User: What is the target?

Expert: It is a reverse transcriptase domain-containing protein from Bacillales, possibly just one domain of it. The site is a helical surface mixing hydrophobic and charged side chains.

User: Here is the target: MKDRVAQMATKMIIEPIFEADFHDCSFGFRPKRNAHQAIARIRKASKKCFWVVDVDIQGYFDNINQVKLMKLLEQRISDRRVLKLIRKWLEAGIMEEGNIRNTVTGTPQGGVISPLLANIYLNTMDRLWEKKFKHLGELIRYADDYVIMCKSKQQALDSIQVIQSIMGKLDLSINRDKSKLINLWNDIDGFDFLGFHNRKLPIRRKGGNTLYVMAHIPKKNAMKKMRAKIKAYTAPRNKLYLDIRELVKV

And the starting design, a 63-residue minibinder: MDETDKFVFDLSELRLLLRILKREYRELMADDSEENKEEKERKAKKLEKMIKEVEEEIKEFEQ

Co-folded model of the target and the binder:
């Protein structure tokens, strides 16, 4: 309990500083940002970019280099007491996979600062992509989940090579068995991202023309959870209107 | 160059970027299709500018 209060106080102090550094490509664990916004970005990019690099980082939270994370914090934070507190929490394992899960589900055992720290670490990739590699494709990130939307196969292959190089500097590895290269026109099954299955669907228009649009289909478990929430909100005494676009797609 | 950039970005990434850009340029110039001549020239000028900027950054980094 006392550590949660100290973490919240620290987060309130440092989050605005790092939020000023964060890029528009990142949607996870940020104020006023959500998964539907990331999906909307993918839909827009898919109009011109048909090659998708779906990147899986092997054991991201467990493999964050604490020394490098502290150096990134020191670029913006000079108060040694704040840095000492963060170092102490890192040494106690607040970034370990089980502790991250407790934090994001809001259990009493979970801390509150580790999602911000995770974003600070990967913002280094976002920053370099925007400054040097943006011509290869559009990067879209939600926490440790990445896609890169590319116009050509060669750009997608180059993007993989660049990501591997930068991840190596962060002491991270791409899981090559789980990472995928997908062509939205040739691989009709699409790709999974943020609890959605994303693929092109044909829509027949007046005049006999077929138009293909990007569909974002909630996966079975996400739909089951969504239906339970709608049922709870639409109890007979309740006249709340739910926007289906906010619950299932953008 | 921001100190954060130097933490994760050095000569190896600059040289990788340069290699990618030079390959893109060679492939563009090897395409002798006349159907896209104006588009080819615009892309070539963009790549030449990017290559020159990266080469200058490598030179500064090696000082």
């Amino acid at each position: 309990m006392k550590d949660r209060v100290a973490q919240m106080a620290t987060k309130m102090i440092i989050e605005p500083i790092f939020e000023a550094d964060f890029h528009d490509c990142s949607f996870g664990f940020r104020p006023k940002r959500n998964a539907h916004q990331a999906i909307a970005r993918i839909r827009k990019a898919s109009k011109k970019c048909f090659w998708v690099v779906d990147v899986d980082i092997q054991g991201y939270f467990d493999n964050i280099n604490q020394v490098k994370l502290m150096k990134l914090l020191e670029q913006r934070i000079s108060d040694r007491r704040v840095l000492k507190l963060i170092r102490k929490w890192l040494e106690a394992g607040i970034m370990e996979e089980g502790n991250i899960r407790n934090t994001v589900t809001g259990t009493p055992q979970g801390g509150v600062i580790s999602p911000l720290l995770a974003n600070i670490y990967l913002n280094t990739m976002d920053r370099l992509w925007e400054k040097k590699f943006k011509h290869l494709g559009e990067l879209i990130r939600y926490a440790d989940d990445y896609v890169i939307m590319c116009k050509s196969k060669q750009q997608a292959l180059d993007s993989i090579q660049v990501i591997q190089s930068i991840m190596g500097k962060l002491d991270l590895s791409i899981n090559r068995d789980k990472s995928k290269l997908i062509n939205l026109w040739n691989d009709i099954d699409g790709f999974d991202f943020l609890g959605f299955h994303n693929r092109k669907l044909p829509i027949r228009r007046k005049g006999g023309n077929t138009l293909y649009v990007m569909a974002h289909i909630p996966k079975k478990n996400a739909m089951k959870k969504m239906r339970a929430k709608i049922k709870a909100y639409t109890a007979p005494r309740n006249k709340l209107y739910l926007d289906i676009r906010e619950l299932v797609k953008v | 160059m921001d100190e954060t950039d130097k933490f994760v970005f050095d000569l190896s990434e600059l040289r990788l970027l340069l290699r990618i850009l030079k390959r893109e340029y060679r492939e563009l110039m090897a395409d002798d299709s006349e159907e896209n001549k104006e588009e080819k020239e615009r892309k070539a000028k963009k790549l030449e500018k990017m290559i020159k900027e990266v080469e200058e950054e490598i030179k500064e980094f090696e000082q």

What is the evidence?

Expert: Every structure and outcome here is computed, and no binding has been measured. Each step is compared with the working design, the best so far.

User: Are M1Q and M50L likely to reinforce the interaction? Binder M1, in the opening loop, has no lasting contact, while M50 in helix 2 rests on target H135.

Expert: No, it is likely badly undermined. The model cannot place this variant reliably. Branched leucine may fit less well than flexible methionine, but neither swap is tested alone.

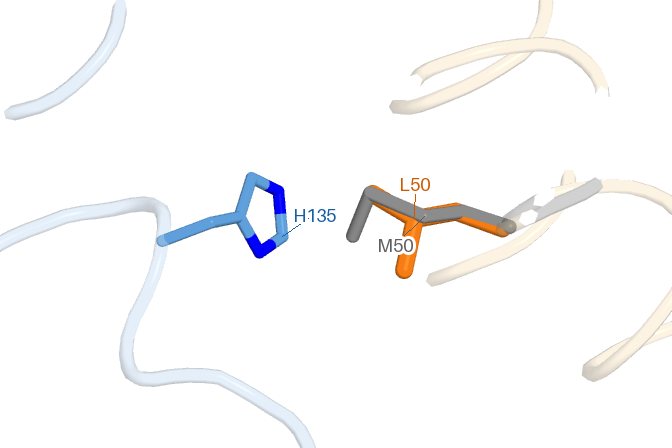
M50L overlaid on the earlier pose near H135, with the old side chain gray, the new one orange and target residues blue. Only one of the repeated predictions is pictured each time, with dashes for its possible hydrogen bonds; some don't hold up in repeat predictions, and the text doesn't count them.

User: Tell me whether M1Q with E3P affects binding. The binder's loop residue E3 only grazes target Q75.

Expert: It seems to: predicted binding weakens sharply, with no dependable placement. Neither original residue touches much, so the contacts don't explain this.

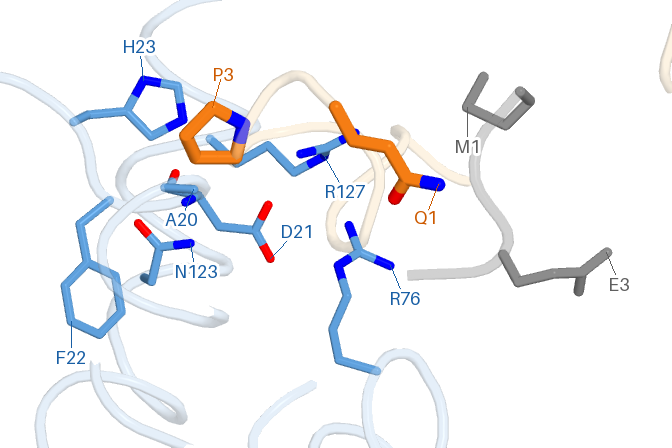
E3P and M1Q overlaid on the earlier pose near target R76, N123 and R127.

User: Binder D10 in the loop and E13 in helix 1 form salt bridges with target K169, and E13 hydrogen-bonds to S165. With D10R and E13D, would the binder hold more firmly?

Expert: No, about as firmly, by prediction. D13 keeps its bridge but loses S165, and R10 lies against K169, near the like-charged K68. Binder T4 gains a hydrogen bond to target R76, perhaps compensating. Neither swap is kept.

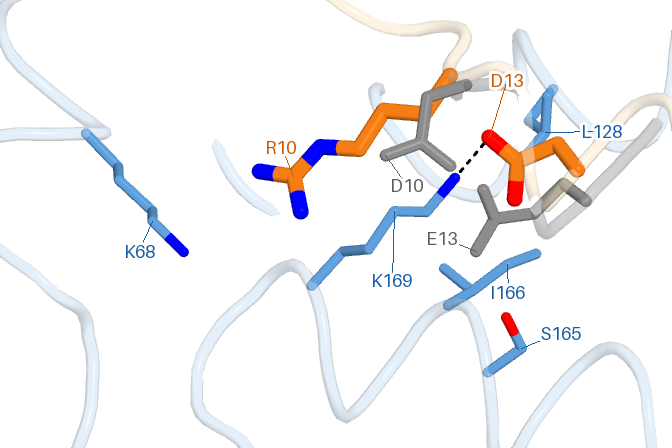
D10R and E13D near target K68, S165 and K169.

User: Evaluate D5E and F7N in the loop. Binder D5 pairs with target R127 and K131 and touches L128, while F7 lies against K68, K71 and L72.

Expert: There is no discernible effect on predicted affinity. E5 preserves both salt bridges, while N7 only brushes K169, suggesting the ring's original contacts are dispensable. The starting design stays.

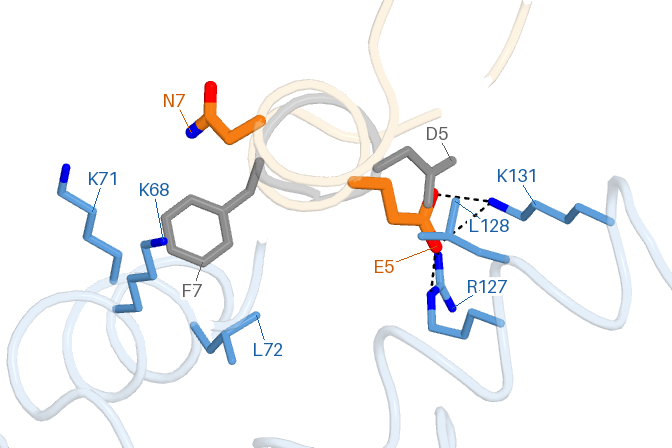
D5E and F7N near target K68, L72, R127 and K131.

User: Label D10N with E57Y as gain, loss or neutral. Binder D10 pairs with target K169, and E57 in helix 2 with K132.

Expert: A large predicted loss, leaving the binder's position uncertain. Removing two acids that face lysines may cost too much attraction, though the bridge from D10 was expendable earlier.

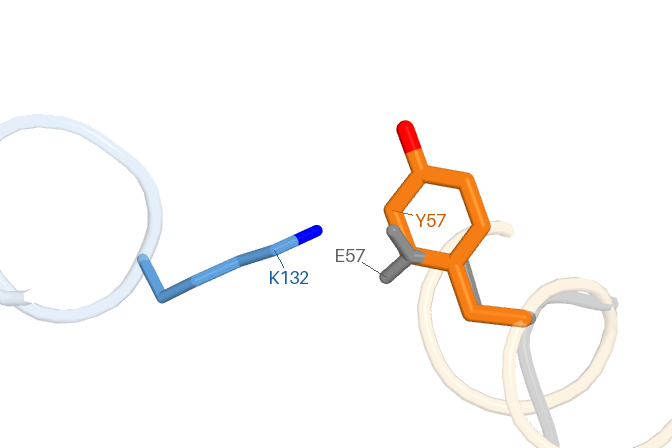
E57Y overlaid on the earlier pose near target K132.

User: Are D5V and L17W likely to reinforce the interaction? Binder D5 has its two salt bridges, and L17 in helix 1 sits against target K132 and F133.

Expert: No, it is likely greatly undermined, and no trustworthy arrangement emerges. Valine cannot form salt bridges and tryptophan may be too bulky, so either could be responsible.

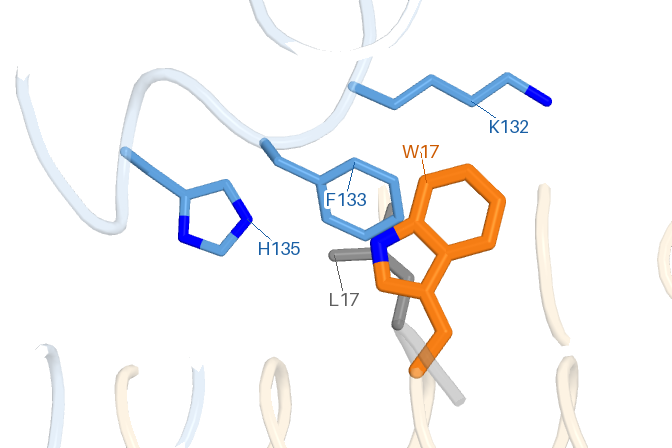
L17W near target K132, F133 and H135.

User: Tell me whether F7I with M50L affects binding. Binder F7 touches target K68, K71 and L72, and M50 touches H135.

Expert: It seems to: modelled binding weakens greatly, without a reliable fit. M50L has now appeared in two losing pairs, which casts suspicion on it without isolating it.

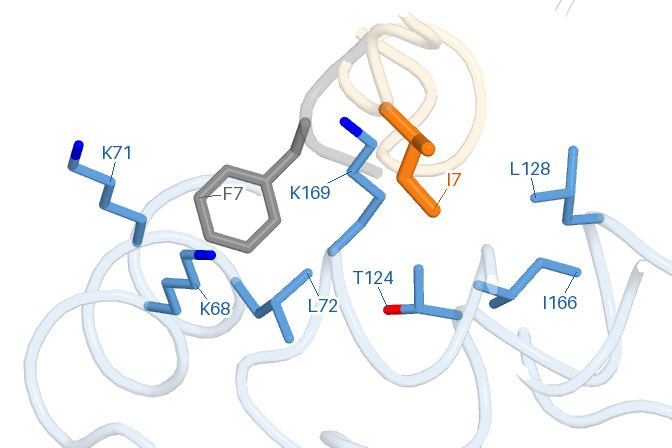
F7I near target K68, K71, L72 and L128.

User: Binder L16 in helix 1 contacts target Q161 and V162, and D5 pairs with R127 and K131. With D5E and L16Y, would the binder hold more firmly?

Expert: No, far less firmly, by prediction, and its placement is unresolved. D5E was tolerated alongside F7N, so tyrosine crowding the target's helix is the likelier cause.

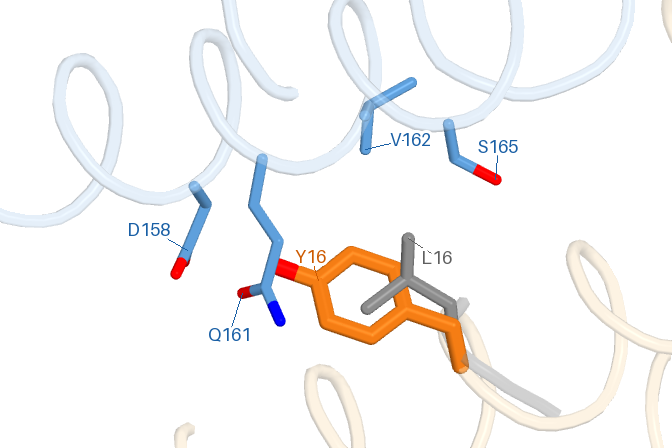
L16Y overlaid on the earlier pose near target Q161, V162 and S165.

User: Evaluate E3P, L17F and L21F. Binder E3 grazes target Q75. In helix 1, L17 touches K132 and F133, and L21 touches H135.

Expert: Predicted affinity increases greatly, and this becomes the working design. The binder shifts: F17 meets F133, V162 and S165, while F21 meets F133 and H135. P3 still only skims Q75, but binder M1 gains a backbone hydrogen bond to target R76, and binder F7 moves onto T124 and L128. The new rings plausibly cover the hydrophobic patch around F133 more fully, though the three swaps share the credit.

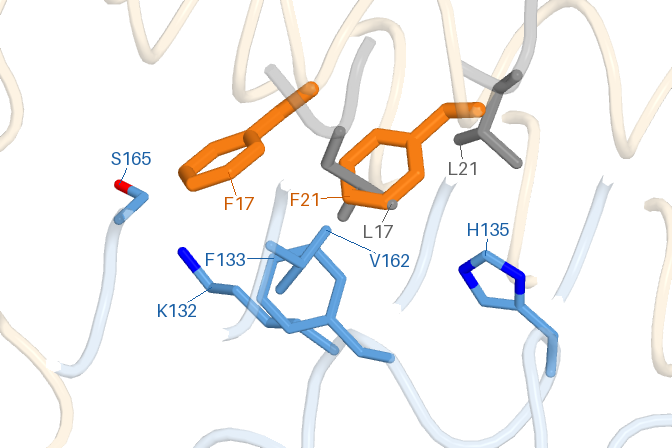
L17F and L21F near target F133, H135, V162 and S165.

User: Label R23S, K46M and M50K together. Binder R23 in helix 1 touches target Q154 and pairs with D158. In helix 2, K46 brushes E130 and K131, and M50 now rests on K132.

Expert: A large predicted loss. S23 loses both partners, and binder I20 leaves target L136. M46 and K50 reach H135, and K50 hydrogen-bonds to the backbone of K132, but these apparently cannot make up for a weaker grip by helix 1.

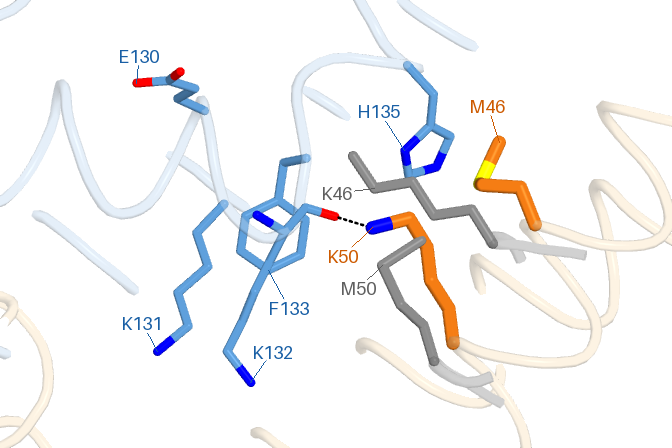
K46M and M50K near target K131, K132 and H135.

User: Are R19K and I20N, in helix 1, likely to reinforce the interaction? Binder R19 has no persistent partner, while I20 lies against target L136 and D158.

Expert: No, it is likely severely undermined, with no dependable docking. Putting polar asparagine against a leucine seems more damaging than the conservative swap at 19.

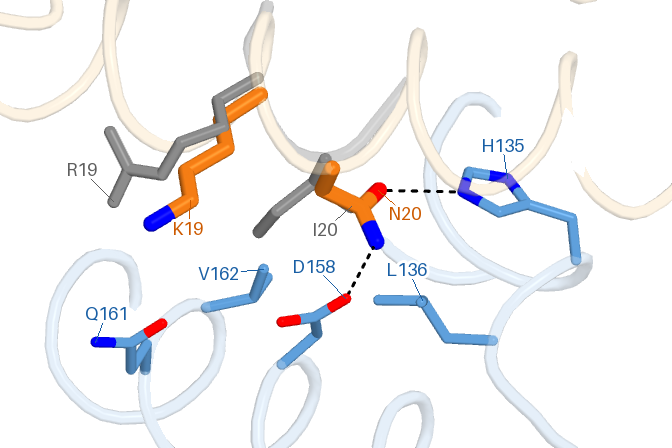
R19K and I20N near target L136, D158 and V162.

User: Tell me whether K6G with F7I affects binding. Binder K6 has no regular contact, and F7 now touches target T124, L128, K169 and L170.

Expert: It seems to: predicted binding improves, and both swaps join the working design. G6 stays free and I7 keeps T124 and K169. Binder M1 now rests on target Q75, and binder D2 gains a backbone hydrogen bond to it. Glycine may let the loop settle better. F7I was in a losing pair earlier, so context appears to matter.

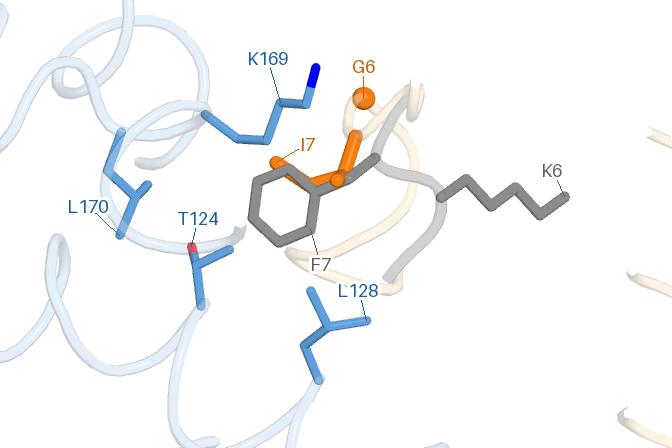
K6G and F7I near target T124, L128, K169 and L170.

User: In helix 1, binder E13 bonds with target S165 and K169, and L16 touches Q161. E24 lies against H135 and L136 and hydrogen-bonds to Q155, close to the like-charged D158. With E13L, L16Y and E24D, would the binder hold more firmly?

Expert: No, it is expected to hold far less firmly, and cannot be placed with certainty. Leucine cannot make those polar bonds, aspartate may fall short of Q155, and L16Y is again in a losing set. Any could contribute.

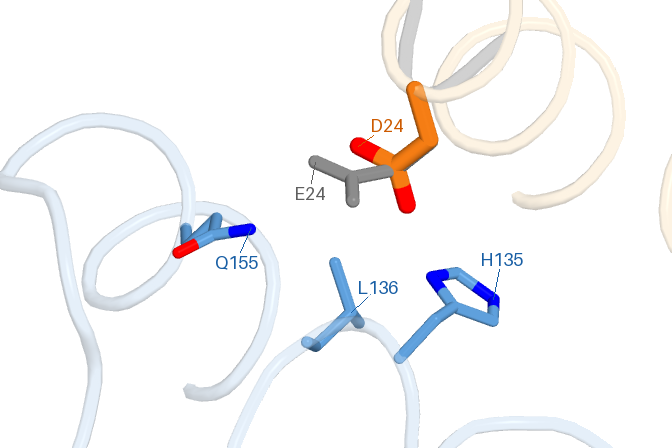
E24D overlaid on the earlier pose near target H135, L136 and Q155.

User: Evaluate M1Q, K46D and K49R. Binder M1 touches target Q75 and R76, K46 sits near the like-charged K134, and K49 in helix 2 has no steady partner.

Expert: Predicted affinity shows no discernible change, so none is kept. Q1 retains both contacts, including a backbone hydrogen bond that needs no particular side chain. D46 and R49 make no lasting contact, so removing the repulsion seems to offer little.

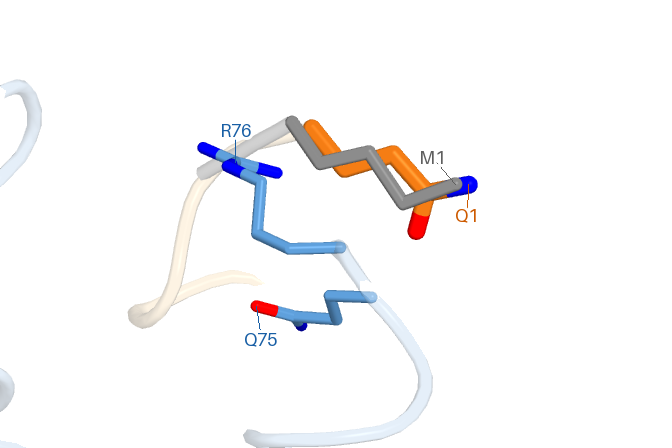
M1Q near target Q75 and R76.

User: Label M1Y, D2Y and F17T together. Binder M1 contacts target Q75 and R76, D2 bonds with Q75 and K131, and F17 touches F133, V162 and S165.

Expert: A large predicted loss. Y1 comes away, Y2 trades its bonds for contact with R127, and T17 keeps only F133. Binder E13 also loses its hydrogen bond to target S165. Both the loop and helix 1 probably lose purchase.

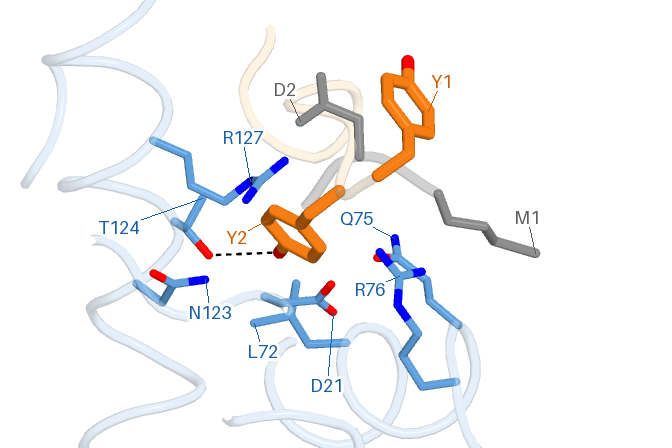
M1Y and D2Y near target Q75, R76 and R127.

User: Which design comes out best, and what does this target want?

Expert: The best carries E3P, K6G, F7I, L17F and L21F, and is predicted to bind far better than the start: MDPTDGIVFDLSELRLFLRIFKREYRELMADDSEENKEEKERKAKKLEKMIKEVEEEIKEFEQ

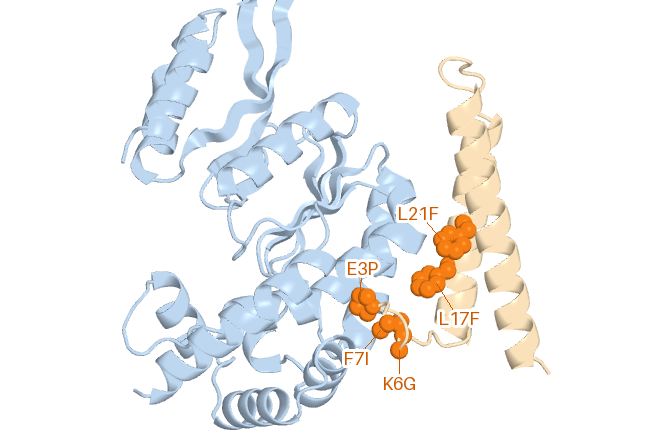
The final complex, with the target pale blue, the binder pale orange and the changed side chains as orange spheres.

The predictions favor a hydrophobic face on helix 1: phenylalanines at binder positions 17 and 21 against target F133, isoleucine at 20 against L136, and leucine at 16. Around it, they favor an acid at 13 for target K169, arginine at 23 for D158, and glutamate at 24 for Q155. In the loop, the favored design has P3, G6 and I7, backbone bonds to target Q75 and R76, and an acid reaching K131.

They argue against tyrosine at binder position 16, tryptophan or threonine at 17, asparagine at 20, replacing methionine at 50, and stripping out several salt bridges together. Because every swap comes with others, these preferences are inferences from combinations.